Biochemist: The target is a bacterial protein annotated as twitching motility protein PilT, and the binder is an antibody Fv.

The target sequence is: MRVLLDTHTFLWWISNDTRLSSRALEVISNGNNELLLSAASGWEIAIKVRLGRLQLPYEPERFIPEQLVINAIQSLPIKISHALHTYSLPIYHRDPFDRIIIAQAQLEGLPILTSDPQIAKYKVEIIW

The starting design is: VH: EVQLVQSGAEVKKPGESLKISCKGSGYTFTQYYIGWVRQMPGKGLEWMGIIFAYSSFTRYSPSFQGQVTISADKSISTAYLQWSSLKASDTAMYYCARTRWLPFIGLIFEYWGQGTLVTVSS VL: QSVLTQPPSVSGAPGQRVTISCTGSSSNIGGGNFVHWYQQLPGTAPKLLIYGNNKRPSGVPDRFSGSKSGTSASLAITGLQSEDEADYYCQSWDNKNFIQVFGGGTKLTVL

Structure prediction before any mutation:
């Protein structure tokens, strides 16, 4: 199946964090699944590193692409249709990165691999 | 039990090459970084750089960039620190450490090797 | 000159409380980065003592504690014991240069 990772799930996977559920670990570890990371997650990571809210082992522009290759994770670009679709989403929370990820999941027919209870409020399939 | 065992003390002359080793056991070597730290006699700790054991990707402190080579052989769970031409100022204790990256906390040096004393003198 | 400044030495009597300061700048501690502490007993390798400002790894007594405020961090040791005599180092990340920085170290003497 094709699965969209949220930013935290991606970071927990590449850092070997034990907070991944057994279900999440099973889905990510299955070589038959296509794992996707939104460009919105890349933007969120860059902002958090600049603000000191996230620390990477080295420069984000070097580290993140290397992790995508190592882990066979495909990038999902943001189309203008994804951005505009956020207008139609109910306002359960205000995180613009989450809202773009949710819009992409709805339009592309993707489940989201996430433990975030805010994302679970939207009409999108959640795996966890 | 996590262990990092470093190669033995070295006595060298200026201009000689040297490669010291750090063998990890009791954990999956390729899942962690190895950091290298210098401690000059009577001085504090200096970060030299890190290597990700899986990919061999390295990041050097600017002070050590071009001065040493950090490498790894994941088939034998071993990291290396290497000089092509030693100087008397390289006399120090060298530690390796299993380094854990925690995205919201940072890099921490969890488990340390016993150290390798390198003495460079005429 | 270390990027993180620590007092060269502190001392205390058994049973007392001591603190060790670690002062950085806006590019490291003051930039929201966490502080970690290491204990180096005489003739031994460093050992992780505190991470994430105030968290203890398994096996570290609760008489060791850490805190952070602004551009500075502090390690506190209560109930001081003779085996606490060691060098103590702080460590943080530097946002500007993408490097790990250590303090210059503090020698604790138990009187």
């Amino acid at each position: 199946m094709r699965v969209l990772l949220d930013t935290h799930t991606f970071l927990w996977w590449i850092s070997n964090d034990t907070r991944l559920s057994s279900r999440a670990l099973e889905v990510i570890s299955n070589g038959n699944n296509e794992l996707l990371l939104s460009a919105a997650s890349g933007w969120e990571i860059a902002i958090k590193v600049r603000l000191g809210r996230l620390q990477l082992p080295y420069e984000p522009e070097r580290f993140i692409p290397e992790q995508l290759v190592i882990n066979a994770i495909q990038s999902l670009p943001i189309k203008i249709s994804h951005a505009l679709h956020t207008y139609s989403l109910p306002i359960y929370h205000r995180d613009p990165f989450d809202r773009i990820i949710i819009a992409q999941a709805q339009l592309e027919g993707l489940p989201i691999l996430t433990s975030d209870p805010q994302i679970a409020k939207y009409k999108v399939e959640i795996i966890w | 039990e996590v262990q990092l065992v470093q190669s033995g003390a070295e006595v060298k002359k200026p201009g000689e090459s040297l490669k010291i080793s750090c063998k990890g056991s009791g954990y999956t070597f390729t899942q962690y970084y190895i950091g290298w730290v210098r401690q000059m006699p009577g001085k504090g700790l200096e970060w030299m750089g890190i290597i990700f054991a899986y990919s061999s990707f390295t990041r050097y402190s600017p002070s050590f960039q071009g001065q040493v080579t950090i490498s790894a052989d994941k088939s034998i769970s071993t990291a290396y620190l290497q000089w092509s031409s030693l100087k008397a100022s390289d006399t120090a204790m060298y530690y390796c450490a299993r380094t854990r990256w925690l995205p919201f906390i940072g890099l921490i040096f969890e488990y340390w090797g016993q150290g390798t004393l390198v003495t460079v003198s005429s | 000159q270390s990027v993180l400044t620590q007092p060269p030495s502190v001392s205390g009597a058994p049973g007392q409380r001591v603190t060790i300061s670690c002062t950085g700048s806006s590019s490291n501690i003051g930039g929201g980065n966490f502080v970690h502490w290491y204990q180096q007993l005489p003739g031994t390798a460093p050992k992780l003592l505190i991470y994430g400002n105030n968290k203890r790894p398994s096996g570290v007594p609760d008489r060791f504690s850490g805190s952070k405020s602004g551009t500075s961090a502090s390690l506190a040791i209560t109930g001081l014991q003779s085996e606490d005599e060691a060098d103590y180092y702080c460590q943080s990340w530097d946002n500007k240069n993408f490097i790990q920085v250590f303090g210059g170290g503090t020698k604790l003497t138990v009187l």

Where does the antibody sit?

Structural biologist: On a loop running from G52 to E59 and the helical surfaces around it. All structures and binding effects here are computed predictions, not laboratory measurements. Antibody residues carry H: for heavy or L: for light, and target residues have no prefix. Numbering is sequential along each chain.

Biochemist: What does the first trial, L:W93→S in CDR-L3, do?

Structural biologist: It ranks far higher than the start and becomes the best design so far. The tryptophan rests against Q55, which serine only grazes. Meanwhile L:F98 gains contact with V49 and Y58, and H:S55 forms a hydrogen bond to E66. Removing the bulky ring may let the antibody settle more snugly.

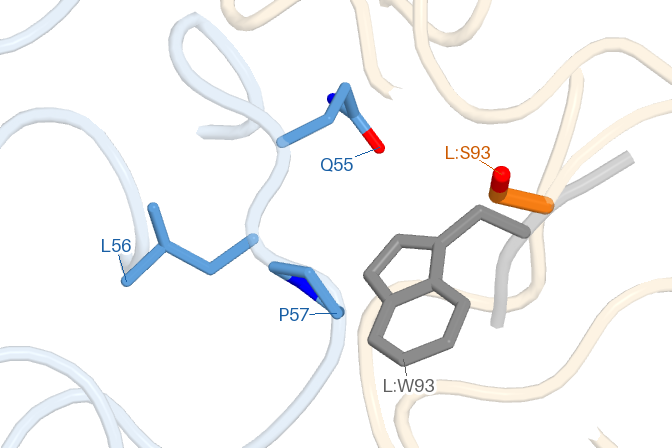
L:W93→S, with the old side chain in gray, the new one in orange and target residues Q55, L56 and P57 in blue. Here and below, any dashes link polar atoms that lie close in one sampled model; the description keeps to bonds found in a majority of the models.

Biochemist: And L:F98→M, in the same loop?

Structural biologist: That is predicted to bind far more weakly, so phenylalanine stays. Its ring lies against V49, Y58, E59 and P60. Methionine keeps Y58 and E59 and adds L56, but loses V49 and P60. A new hydrogen bond from L:S93 to Q55 does not compensate. A flat, rigid ring probably covers this patch better than a flexible chain.

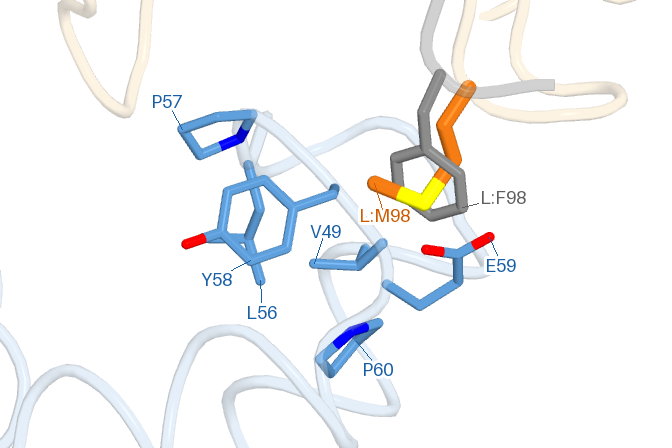
L:F98→M beside target residues V49 and L56 through P60.

Biochemist: How does H:F57→Y fare in CDR-H2?

Structural biologist: It ranks about level with the best design so far and is not kept. Either ring meets Y58 and R62, so the hydroxyl seems to add little. L:F98 loses contact with P60 at no evident cost.

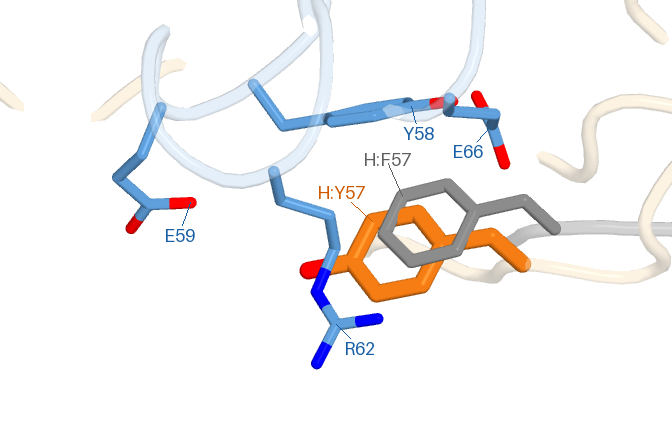
H:F57→Y with target residues Y58, E59, R62 and E66.

Biochemist: What about H:F104→N in CDR-H3?

Structural biologist: The calculation disfavors it, and it is dropped. Phenylalanine leans on H8 and L54, whereas asparagine only skims R53, L54 and Q55. A short polar amide is presumably a poor substitute for a ring beside histidine and leucine.

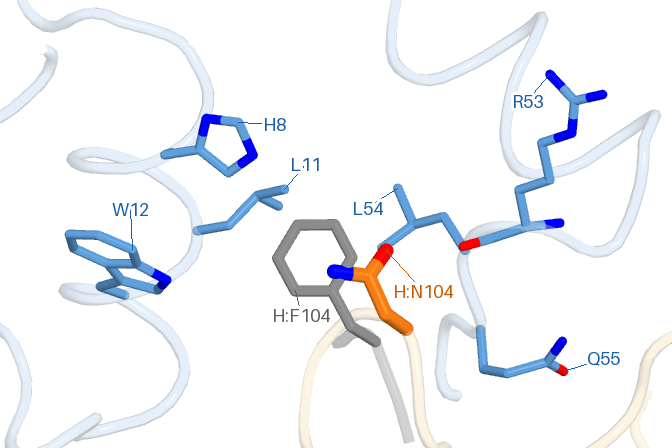
H:F104→N near target residues H8, R53, L54 and Q55.

Biochemist: Back in CDR-H2, what comes of H:F57→W?

Structural biologist: It is inferior by the score, so phenylalanine remains. Tryptophan meets the same Y58 and R62. L:F98 loses P60, but that also happens harmlessly with tyrosine, so the contacts don't explain the drop. The larger ring may be harder to accommodate.

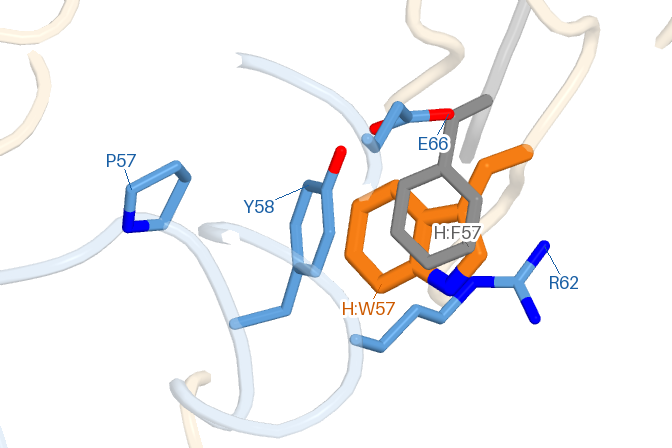
H:F57→W with target residues P57, Y58, R62 and E66.

Biochemist: What happens with H:W101→S in CDR-H3?

Structural biologist: It ranks far lower and is discarded. Tryptophan spans I14, S15, L56, P57 and F63 and hydrogen-bonds to the backbone of Q55. The serine variant cannot be placed reliably on the target, so its contacts are unknown. I infer that the large ring anchors the interface.

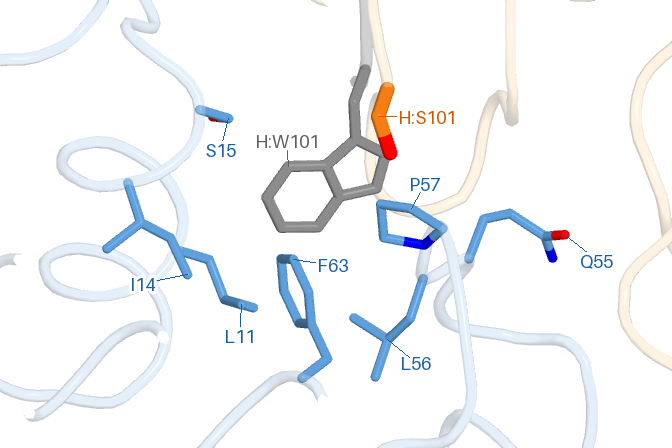
H:W101→S, laid onto the earlier design's pose, with target residues including I14, S15, Q55, L56, P57 and F63.

Biochemist: And the swap H:R59→S in CDR-H2?

Structural biologist: It is predicted to bind more tightly and becomes the best design so far. Arginine's salt bridge with E59 goes, and serine sits against Y58. H:F57 leaves Y58, and both it and H:S55 reach I70. An exposed salt bridge often contributes little, and the smaller residue may let the loop shift toward that hydrophobic isoleucine.

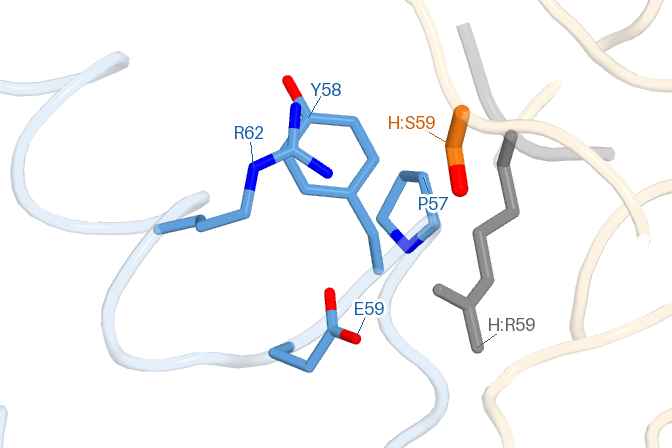
H:R59→S beside target residues P57, Y58, E59 and R62.

Biochemist: What about H:F52→Y in CDR-H2 together with L:N33→A in CDR-L1?

Structural biologist: The pair is favored by the calculation, and both swaps carry forward. H:F52 rests on I70, while tyrosine only brushes Q67 and I70. Alanine gives up the hydrogen bond from L:N33 to Q55, but L:S93 and L:N95 now bond to that glutamine. Its amide may be better satisfied this way, though neither swap can be credited alone.

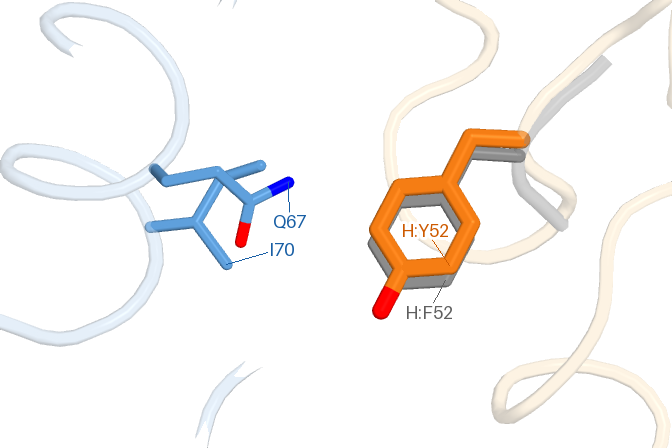
H:F52→Y with target residues Q67 and I70.

Biochemist: How about H:Y33→R in CDR-H1 with L:F98→Y in CDR-L3?

Structural biologist: Together they rank far below the best design so far, and neither is kept. Beforehand, H:Y33 lies against P57, and L:F98 covers V49, Y58, E59 and P60. Afterward, the modelled complex is too uncertain to read. A charge beside the proline or a hydroxyl crowding the other patch could be responsible, but this trial cannot separate them.

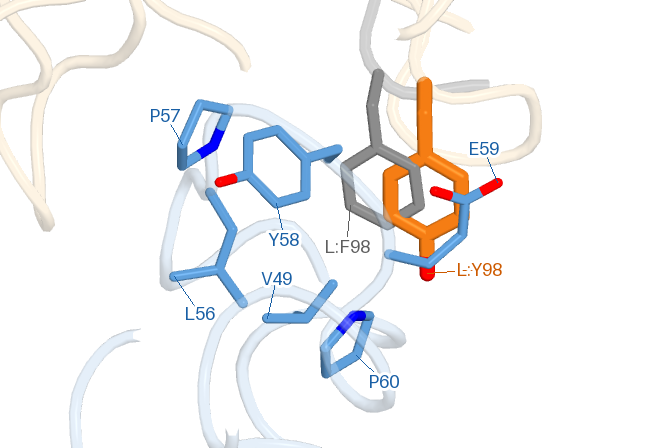
L:F98→Y with target residues V49 and L56 through P60.

Biochemist: What does H:T58→Y do in CDR-H2?

Structural biologist: Predicted binding is essentially unchanged, and threonine stays. Both residues hydrogen-bond to R62 through their own backbone, which likely explains why the side chain matters little.

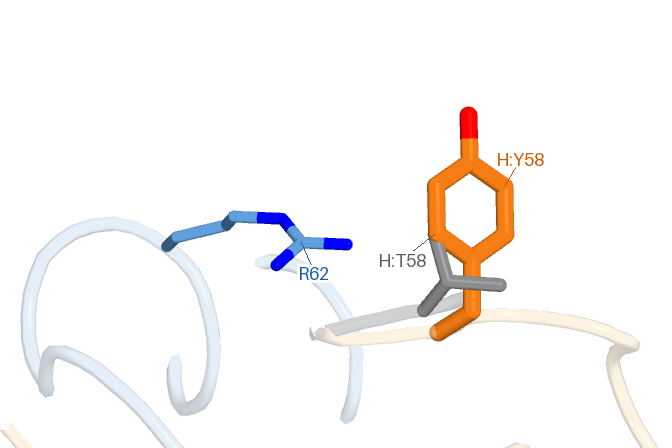
H:T58→Y next to target residue R62.

Biochemist: And H:W101→F in CDR-H3?

Structural biologist: It is predicted to bind more weakly, so tryptophan is retained. Phenylalanine still reaches I14, S15, L56, P57 and F63, but it has no ring NH to donate to the backbone of Q55. The loss is milder than with serine, suggesting that aromatic bulk and the hydrogen bond both contribute.

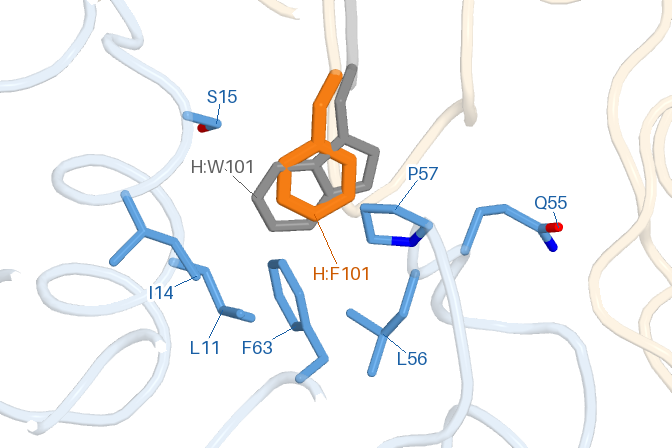
H:W101→F among target residues I14, S15, Q55, L56, P57 and F63.

Biochemist: Next door, what about H:L102→S?

Structural biologist: The score puts it about even, and leucine stays. Both residues make only glancing contact with Q55, so the target seems indifferent to whether this side chain is greasy or polar. L:F98 picks up L56 without apparent benefit.

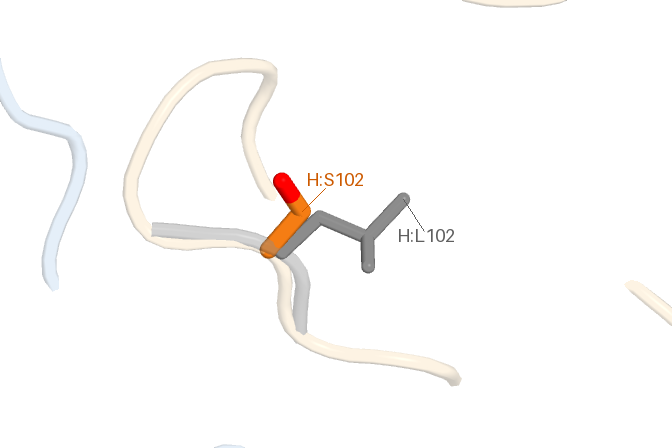
H:L102→S, with no target residue near enough to draw.

Biochemist: How does H:P103→F fare in that loop?

Structural biologist: It is strongly disfavored by the calculation and set aside. Proline nestles against S15. Phenylalanine trades that for H8, L11, W12 and L54, keeping the backbone-to-backbone hydrogen bond with Q55. Those contacts alone don't explain the fall. Proline may hold the loop in a useful shape, or the ring may fit only with strain.

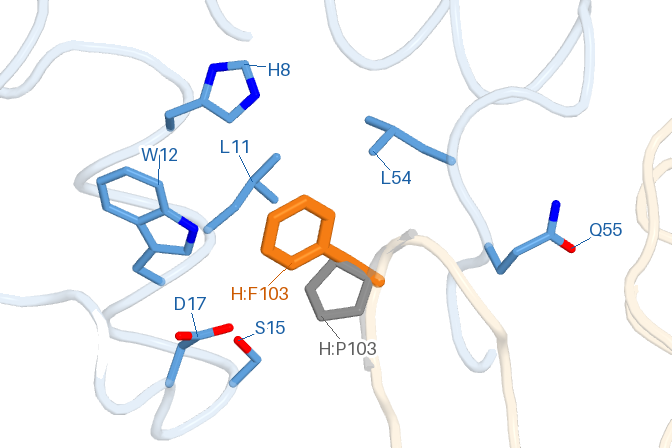
H:P103→F with target residues including H8, L11, W12, S15, L54 and Q55.

Biochemist: What comes of H:L107→V, also in CDR-H3?

Structural biologist: It ranks lower, so leucine remains. Valine sits against P57, which leucine hardly reaches, and H:W101 gains contact with Q55, while L:S93 loses its hydrogen bond to Q55. These mixed changes offer no clear cause.

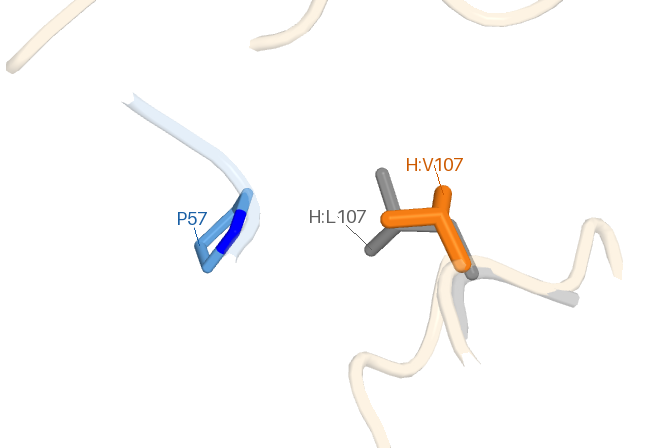
H:L107→V beside target residue P57.

Biochemist: And L:G30→A in CDR-L1?

Structural biologist: The calculation has no real preference, and glycine stays. Neither residue touches the target consistently. The bond from L:S93 to Q55 disappears here too, so its loss is unlikely to explain the valine result by itself.

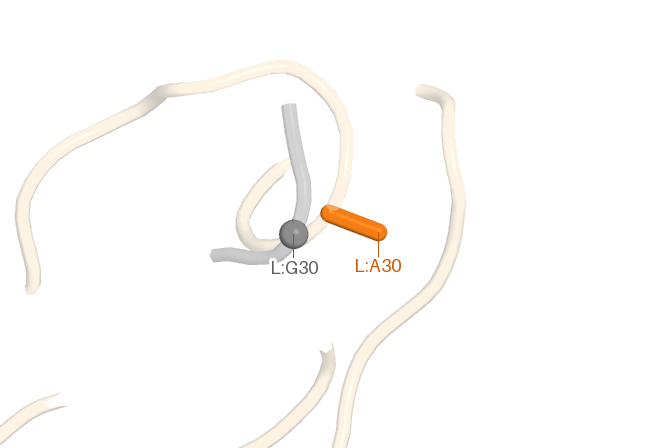
L:G30→A, with no target residue within drawing range.

Biochemist: What about H:W101→L in CDR-H3 combined with L:A33→T in CDR-L1?

Structural biologist: The combination is inferior by the score and is not adopted. Leucine keeps P57 and F63 but loses I14, S15, L56 and the bond to the backbone of Q55. Threonine meets Q55 more fully than alanine does. Elsewhere, H:F104 gains L11, H:L107 gains P57, and L:N95 bonds to the backbone of V49. Losing tryptophan is the likelier cause, given the other swaps there, but threonine's effect is not isolated.

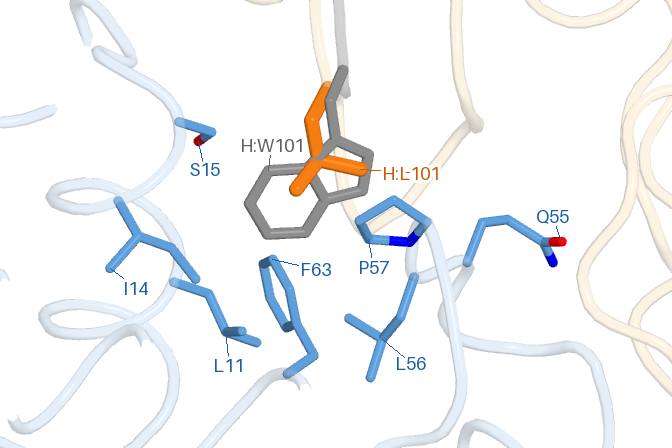
H:W101→L among target residues I14, S15, Q55, L56, P57 and F63.

Biochemist: Which design ranks highest overall?

Structural biologist: The one carrying L:W93→S, H:R59→S, H:F52→Y and L:N33→A. It ranks far above the start, and its interface is predicted with confidence.

Its sequence is: VH: EVQLVQSGAEVKKPGESLKISCKGSGYTFTQYYIGWVRQMPGKGLEWMGIIYAYSSFTSYSPSFQGQVTISADKSISTAYLQWSSLKASDTAMYYCARTRWLPFIGLIFEYWGQGTLVTVSS VL: QSVLTQPPSVSGAPGQRVTISCTGSSSNIGGGAFVHWYQQLPGTAPKLLIYGNNKRPSGVPDRFSGSKSGTSASLAITGLQSEDEADYYCQSSDNKNFIQVFGGGTKLTVL

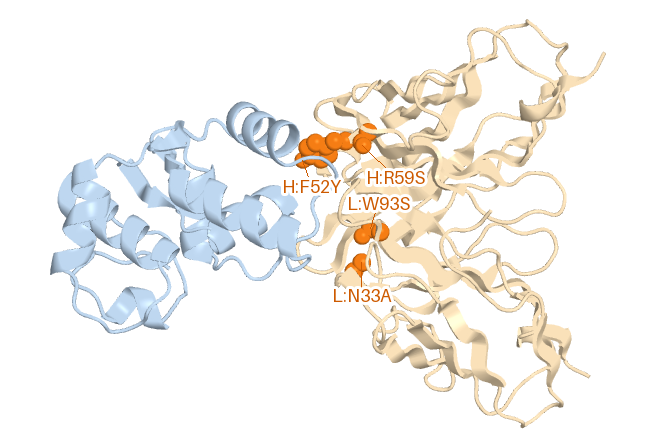
The whole final complex, with the target in pale blue, the binder in pale orange and side chains that differ from the start as orange spheres.

Biochemist: So what does this target want from a binder?

Structural biologist: The predictions favor aromatic side chains on the target's loop and neighboring helices. Tryptophan at H:101 covers a largely hydrophobic patch and bonds to the backbone of Q55. Phenylalanine suits L:98, against V49 and Y58 through P60, and H:104, against H8 and L54. Proline is preferred at H:103 and leucine at H:107. H:Y33 on P57 looks worth keeping, though it is only changed in a pair.

Around those residues, the predictions favor small serines at L:93 and H:59, which seem to let their neighbors settle. Tyrosine at H:52 and alanine at L:33 are favored together, with L:S93 and L:N95 supplying hydrogen bonds to Q55. H:58, H:102 and L:30 tolerate the swaps tried.

They argue against shrinking H:W101, replacing the rings at L:98 or H:104 with flexible or small polar side chains, and adding bulk through tryptophan at H:57 or phenylalanine at H:103. Extra contacts or a salt bridge do not guarantee tighter predicted binding here.